# Design review: a nanobody against flavodoxin

The target is a flavodoxin from Eubacteriales, one of a family of small, flavin-carrying electron-transfer proteins.

Target sequence: MANILIVYFSKSGNTKKLAEMIQAQVGGTMLELNEGKAPAVDLSSYDTIFVGTPNWSATMTAPVKDFLSTNNLSGKTVVPFCTHGMGGLHNVAADITSLCPNSTVTKSFAIKGVEVDSAPPKVKEWLADIKLI

Starting nanobody (VHH, 118 residues): QVKLEESGGGLVQAGGSLRLSCAASGRTSSIIEMGWFRQTPGKERELVAAIAIGRPATHYADSVKGRFTISRDNAKSTVYLQMNSLKPEDTAVYYCAAQVPGDGDLYWGPGTQVTVSS

A model of the two together, with the target as the first chain:
């Protein structure tokens, strides 16, 4: 629990709000990605990596894909979370899983961006369900 | 800067069909997903169907699977909802929605009424 990285991309702020709600429950280090090249990060001190993305055209955003491609998440627990307009997760969880070979990928959390302010009880329930709180 | 305009609503008998259209104008090249919601009085809008732009992905509410089909005219920034085997429970105002790059933010059309009589 203390060795948690929360990495995410947010364009209009709703994914960032969701990341902050997660951090309020589990702690951890926040890493906001931007439109540029994703950083290489020393992951040796983290055992759990939350990965947050808006759903754009049925999958993760390019900054999130670039992070997962640049960094080796083998041996880590990967926890996807996603904001969407209307289509839900689509392929986001499957596409993240395909970029994280030899990782354990948990059940994802998804919510409509316009509903994110009401998310905290659902986030708490989800985190308890995947046994991170 | 995206405007949406629905058409094709109306009155139809149960078992009948309607086809809704939604034309997008303005900065349509930025649209990454379009879809249809519906709303009855006193309830929140609910998703009916959505179609991604750039990937072959569609999504349907369970209550309409097998009866409704969403499609897109790639040349015209227009989406359609073909509604077959209509039931009185499908009576609602139907709203077109469009997503641009963001965190789930939507543009909305003004809505079109669909009324299914028994």
């Amino acid at each position: 629990m203390a060795n948690i990285l929360i990495v995410y991309f947010s364009k209009s702020g709703n994914t960032k709000k969701l990341a902050e709600m997660i951090q309020a429950q589990v702690g951890g280090t926040m890493l906001e990605l931007n439109e540029g090249k994703a950083p290489a990060v020393d992951l040796s001190s983290y055992d759990t990596i939350f990965v947050g993305t808006p759903n754009w055209s049925a999958t993760m955003t390019a900054p999130v894909k670039d992070f997962l491609s640049t960094n080796n998440l083998s041996g880590k627990t990967v926890v996807p979370f996603c904001t969407h307009g209307m289509g839900g997760l689509h392929n986001v969880a499957a596409d993240i899983t395909s970029l994280c070979p030899n990782s354990t990928v948990t059940k994802s959390f998804a919510i409509k961006g316009v509903e994110v302010d009401s998310a905290p009880p659902k986030v708490k329930e989800w985190l308890a369900d995947i046994k991170l709180i | 800067q995206v405007k949406l305009e629905e058409s094709g609503g109306g009155l139809v008998q149960a078992g009948g069909s309607l086809r809704l259209s939604c034309a997008a104008s303005g900065r349509t090249s930025s649209i990454i997903e379009m879809g249809w919601f519906r709303q009855t009085p006193g309830k929140e809008r609910e998703l009916v169907a959505a179609i991604a732009i750039g990937r072959p992905a569609t999504h349907y509410a369970d209550s309409v699977k097998g009866r409704f089909t969403i499609s897109r005219d790639n040349a015209k920034s227009t989406v359609y909802l073909q509604m077959n085997s209509l039931k009185p429970e499908d009576t609602a105002v139907y709203y077109c929605a469009a997503q641009v790059p963001g965190d789930g933010d939507l543009y909305w059309g003004p809505g079109t009424q669909v009324t299914v009589s028994s």

The site consists mostly of loops and takes in target residues S10 to K16, P54 to T59, much of T83 to D95, and K112 to E115. Numbering runs sequentially along each chain and follows no antibody scheme. All structures and outcomes here are computed predictions, untested by experiment.

## 1. R55N and G102A

The first candidate mutates R55 in CDR2, which rests against target A58, and G102 in CDR3, whose backbone hydrogen-bonds to target W56. Benchmarked against the starting baseline, it ranks far lower for predicted binding and is dropped. No reliable pose emerges, so contacts cannot explain the loss or assign it to either mutation.

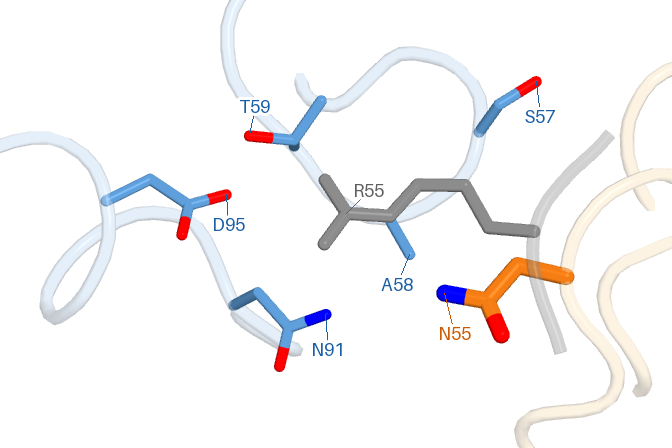
Binder R55N near target S57, A58, T59 and D95, with the old side chain gray, the new one orange and target residues blue. Each close-up shows one of several predicted models, with close polar atoms joined by dashes; the description keeps to bonds found in a majority of the models.

## 2. Q99E

Q99 in CDR3, which hydrogen-bonds to the backbone of target G85, becomes glutamate. Predicted binding is on par with the baseline, so Q99 stays. E99 keeps the bond and also packs against G85, suggesting that a polar side chain of similar shape serves about equally well.

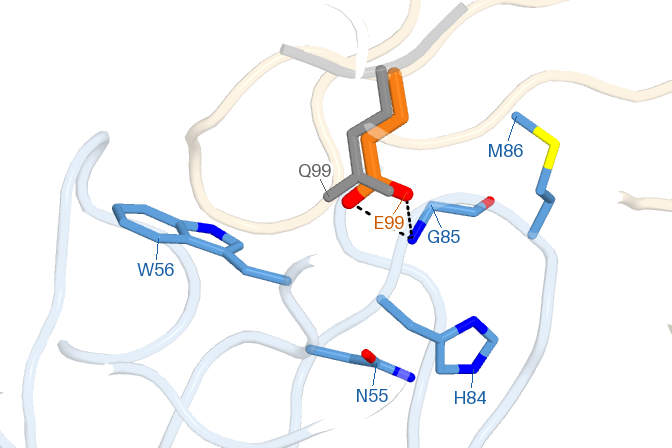
Binder Q99E with target N55, W56, H84, G85 and M86.

## 3. D105E

This mutation lengthens D105 in CDR3, which hydrogen-bonds to target S12, by one methylene. The prediction is a large improvement, and D105E enters the baseline.

E105 bonds to both S12 and N14 of the target. Elsewhere, binder D103 gains contact with target P54, while binder Q99 loses its bond to target G85. The extra reach probably lets the carboxylate engage two polar partners at once.

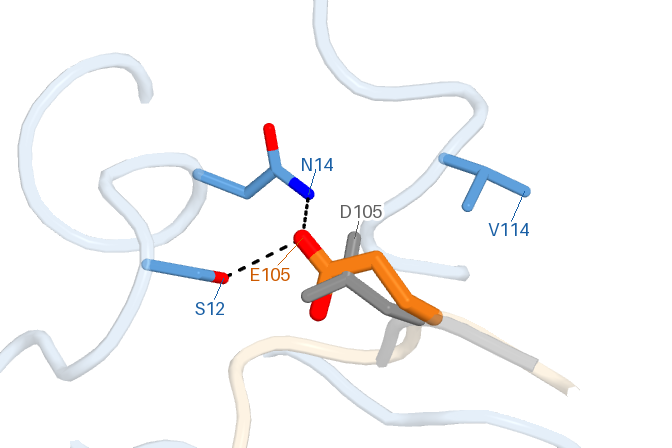
Binder D105E with target S12, N14 and V114.

## 4. G102E

Binder G102, bonded through its backbone to target W56, receives a glutamate side chain. Against the baseline, the candidate ranks far lower for predicted binding and is set aside. Its placement is too uncertain to read contacts from. One possibility is that a long acidic side chain fits poorly in a loop already carrying D103 and E105.

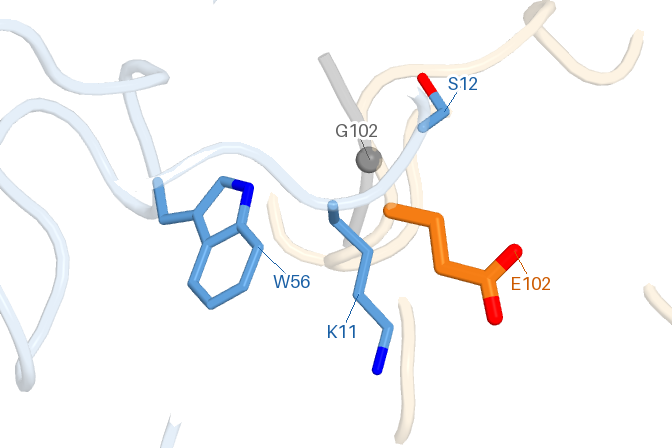
Binder G102E with target K11, S12 and W56.

## 5. R55N

In the current baseline, binder R55 packs against and hydrogen-bonds to target T59 and forms a salt bridge with target D95. With asparagine in its place, binding is expected to be about the same, and R55 stays.

The asparagine lies against target S57 and bonds to its backbone, which may offset the lost contacts. This points toward G102A, or the pairing, as the trouble in the first candidate, although the baseline has since changed.

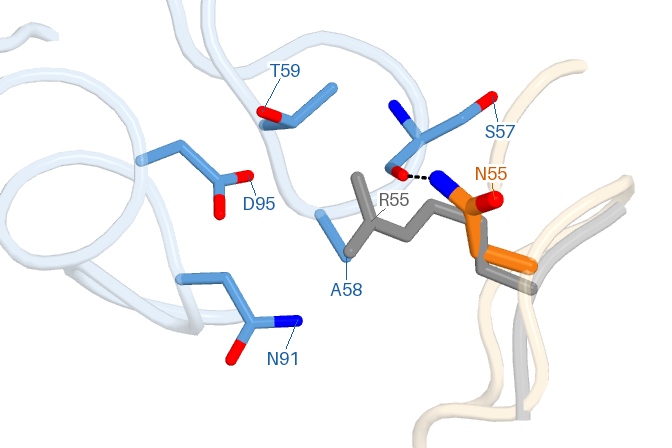
Binder R55N with target S57, A58, T59, N91 and D95.

## 6. I32L

I32 in CDR1, which sits against target W56, becomes its isomer leucine. The computed result is an improvement, and I32L is carried forward. L32 keeps the tryptophan contact and adds a hydrogen bond from its own backbone to target S57. Moving the side-chain branch away from the main chain may let the loop settle closer.

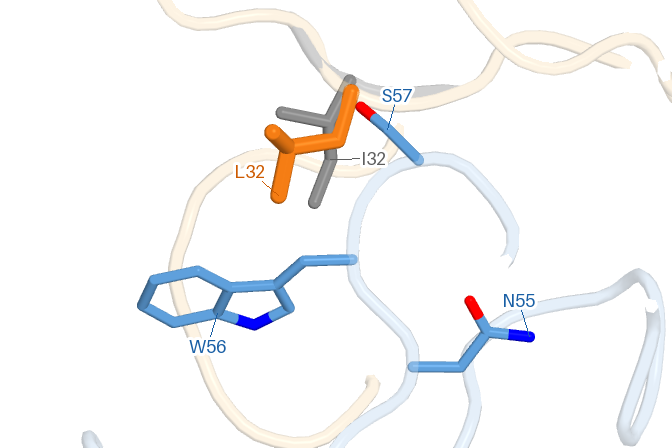
Binder I32L with target N55, W56 and S57.

## 7. E33R and A50S

This candidate reverses the charge of E33 in CDR1 and adds a hydroxyl to A50 in CDR2. Both original residues touch target M86, and E33 also hydrogen-bonds to target H90. The pair ranks far below the baseline for predicted binding, and neither mutation is kept.

Both new residues still touch M86, but the H90 bond disappears. Binder A52 and I53 also lose their contacts with target S57, and binder R55 stops packing against target T59. A bulky cation or a new polar group beside the methionine could displace CDR2, but the two effects cannot be separated.

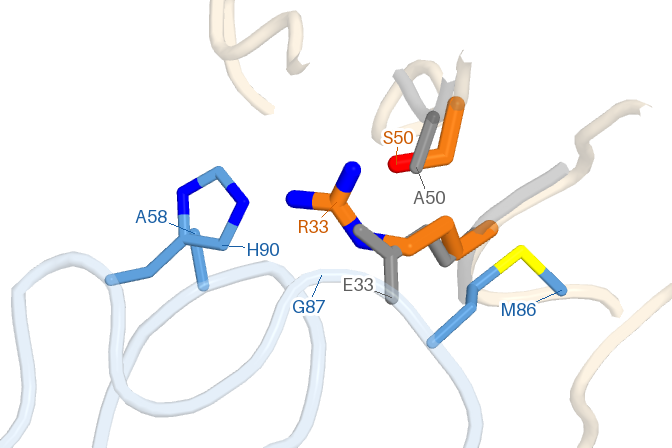
Binder E33R and A50S with target A58, M86, G87 and H90.

## 8. G102S

Serine replaces binder G102, whose contact is the backbone hydrogen bond to target W56. Modelled binding is level with the baseline, which stays unchanged. S102 preserves the bond, so glycine is apparently not essential here. That tolerance also means side-chain size alone is a poor explanation for the earlier candidate containing G102A.

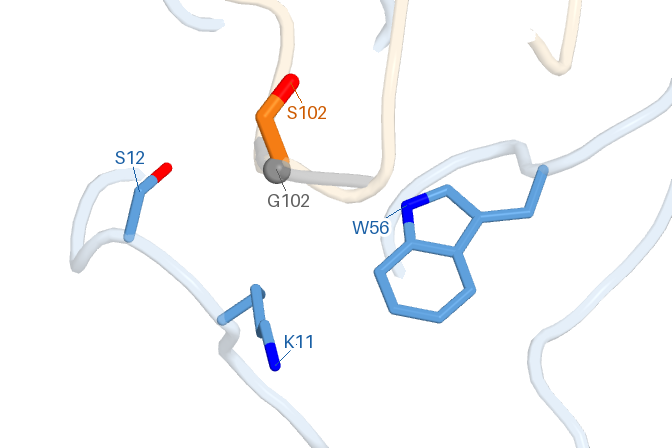
Binder G102S with target K11, S12 and W56.

## 9. Q99F

Binder Q99, now hydrogen-bonded to the backbone of target N55, becomes phenylalanine. The prediction is a large setback, and glutamine is retained.

The ring lies against target W56 and G85. Binder E33 trades its bond to target H90 for bonds to the backbone of target M86 and G87, and binder L47 meets target K112. Binder A52 and I53 lose their hold on target S57. The ring seems to rearrange the interface, with new contacts that do not repay those lost.

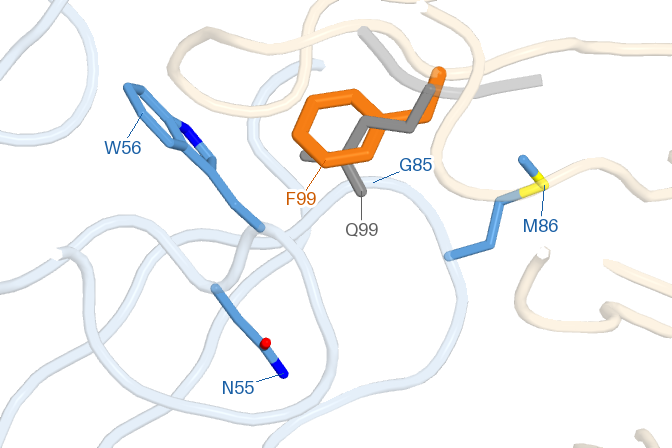
Binder Q99F with target N55, W56, G85 and M86.

## 10. A97G and D103N

Both mutations fall in CDR3. A97 only grazes target M86, whereas D103 hydrogen-bonds to the side chains of target S10 and T15 and to the backbone from K11 through T15. Compared with the baseline, the candidate ranks far lower for predicted binding and is discarded.

It yields no dependable pose. A loop lined with backbone NH groups and hydroxyls suits an anion, so losing the charge is a plausible cause, though A97G may contribute.

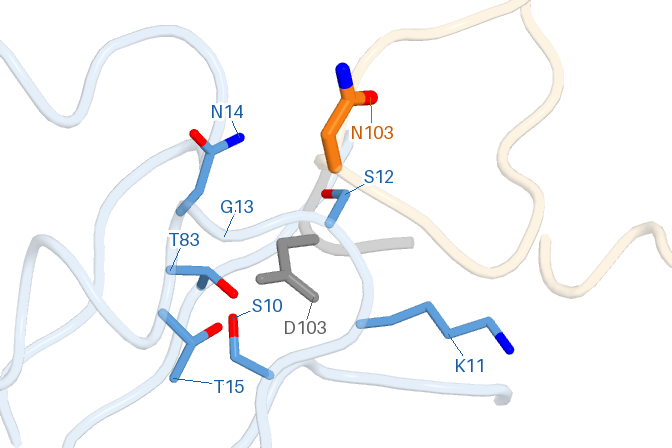
Binder D103N, overlaid on the baseline pose, with target S10 to T15 and T83.

## 11. D103E

Here binder D103, nested in the target loop from S10 to T15, keeps its charge and gains a methylene. Binding is predicted to be far looser than the baseline's, so aspartate stays.

E103 reproduces nearly every contact, losing only the bond from its own backbone to target S12. The contacts hardly explain so large a drop. Seating a longer side chain in the same pocket may strain CDR3.

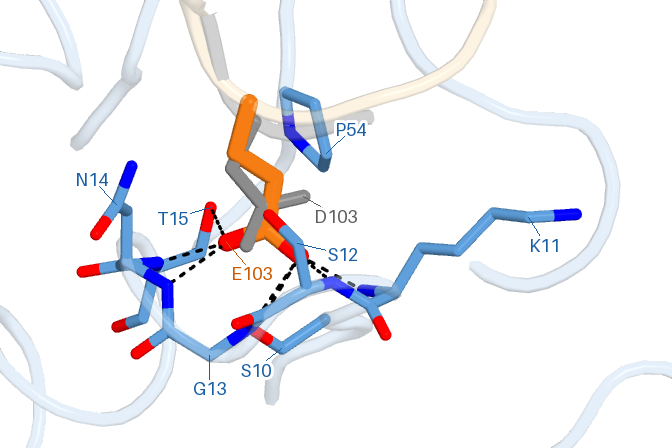
Binder D103E with target S10 to T15 and P54.

## 12. E33D and L106Y

This candidate shortens binder E33, which touches target M86 and bonds to target H90, and enlarges L106 in CDR3, which rests on target G85 and M86. The computed outcome is a large setback, and both mutations are dropped.

D33 leaves its former partners to contact target S57 and bond to its backbone, while binder I53 loses its own bond to that serine. Y106 keeps the leucine's contacts and adds a bond to the G85 backbone. The shorter acid may fail to reach H90, or the ring may crowd the site; neither mutation is tested alone.

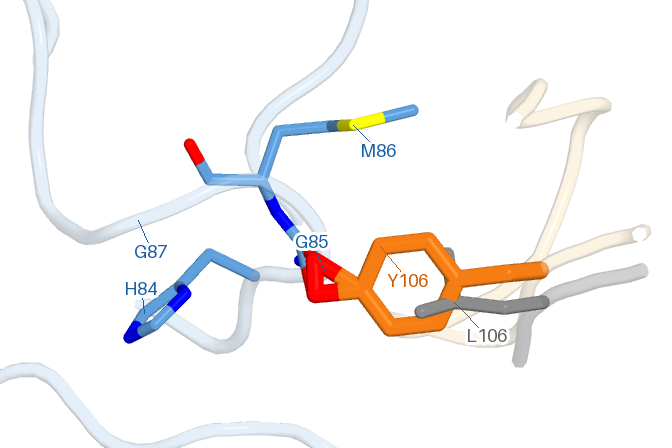
Binder L106Y with target H84, G85, M86 and G87.

## 13. G104L

Leucine replaces G104 in CDR3, which lightly brushes target H84, G85, G113 and V114. The candidate ranks far below the baseline for predicted binding, and glycine is kept. No trustworthy bound structure results. The glycine probably occupies a gap too narrow for leucine, or permits a turn that positions the acids on either side.

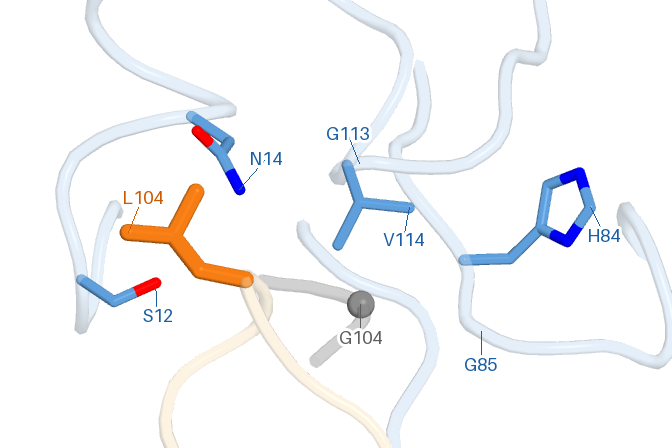
Binder G104L, overlaid on the baseline pose, with target H84, G85, G113 and V114.

## 14. Q99F and G102E

These mutations replace binder Q99, bonded to the backbone of target N55, and binder G102, bonded through its own backbone to target W56. Binding is expected to be far looser, and the baseline stands. The pose is too uncertain to interpret, but each mutation also fares badly alone, and there is no sign that either compensates for the other.

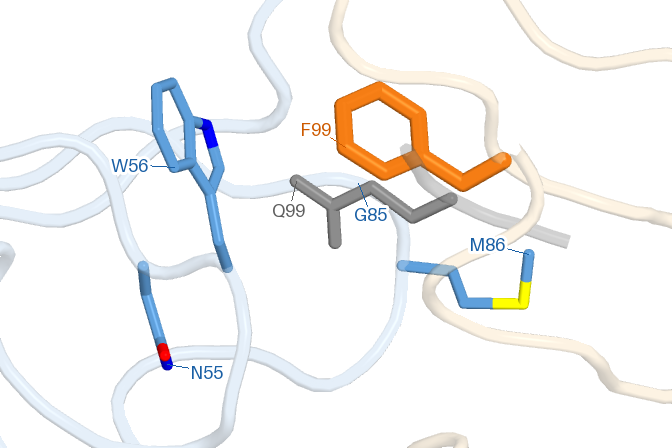
Binder Q99F with target N55, W56, G85 and M86.

## 15. H59R and G102S

H59 in CDR2, which lies against target G87, becomes arginine, while binder G102, backbone-bonded to target W56, becomes serine. The prediction is an improvement, and both mutations are adopted.

R59 keeps the G87 contact and adds a hydrogen bond to the backbone of target M86, while S102 retains the W56 bond. Binder Q99 regains its bond to target G85. In the framework, L47 loses contact with target M86, and E44 comes near the like-charged target E115. Since G102S alone is neutral on this baseline, arginine's reach is the likelier source of the gain, though a joint effect is possible.

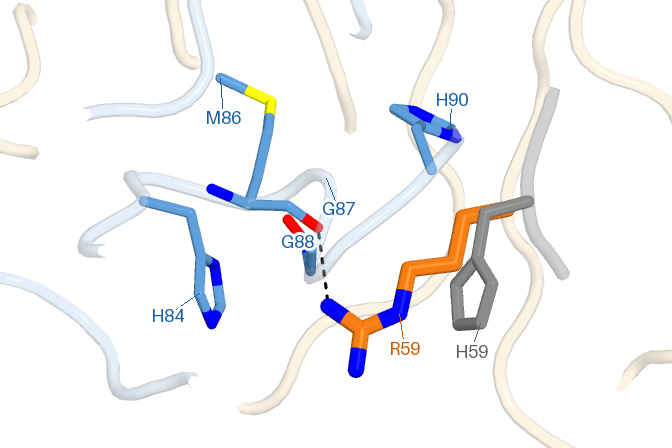
Binder H59R with target H84, M86, G87, G88 and H90.

## The resulting design

The best design carries I32L, H59R, G102S and D105E. It ranks far above the start for predicted binding, and its interface is modelled with confidence.

Final sequence: QVKLEESGGGLVQAGGSLRLSCAASGRTSSILEMGWFRQTPGKERELVAAIAIGRPATRYADSVKGRFTISRDNAKSTVYLQMNSLKPEDTAVYYCAAQVPSDGELYWGPGTQVTVSS

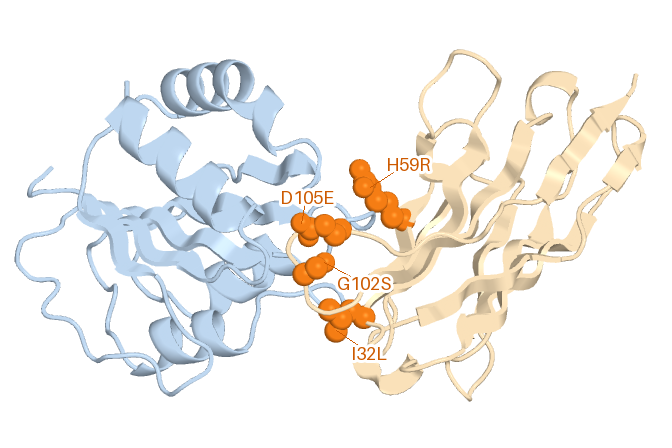
The whole final complex, with the target pale blue, the binder pale orange and side chains that differ from the start as orange spheres.

## What this target wants from a binder

The predictions favor two acids of particular lengths against the target loop from S10 to T15: aspartate at binder position 103 inside the loop, and glutamate at 105 reaching target S12 and N14. Glycine is preferred to leucine between them. Binder position 102 accepts glycine or serine, either of which bonds to target W56 through its backbone.

Around target W56 and S57, the favored arrangement has leucine at binder position 32, supported by binder P101, A52 and I53. Target M86 is covered by binder E33, F37, A50 and L106, with E33 also reaching target H90 and binder R59 bonding to the methionine's backbone. Binder position 99 accepts glutamine or glutamate, and 55 accepts arginine or asparagine.

The predictions argue against Q99F, G102E, D103E and G104L individually. They also disfavor the pairs R55N with G102A, E33R with A50S, A97G with D103N, and E33D with L106Y, where individual responsibility is unresolved. Overall, they favor modest changes in reach or branching that add a hydrogen bond while preserving the contacts with target S57, H90 and the loop around S12.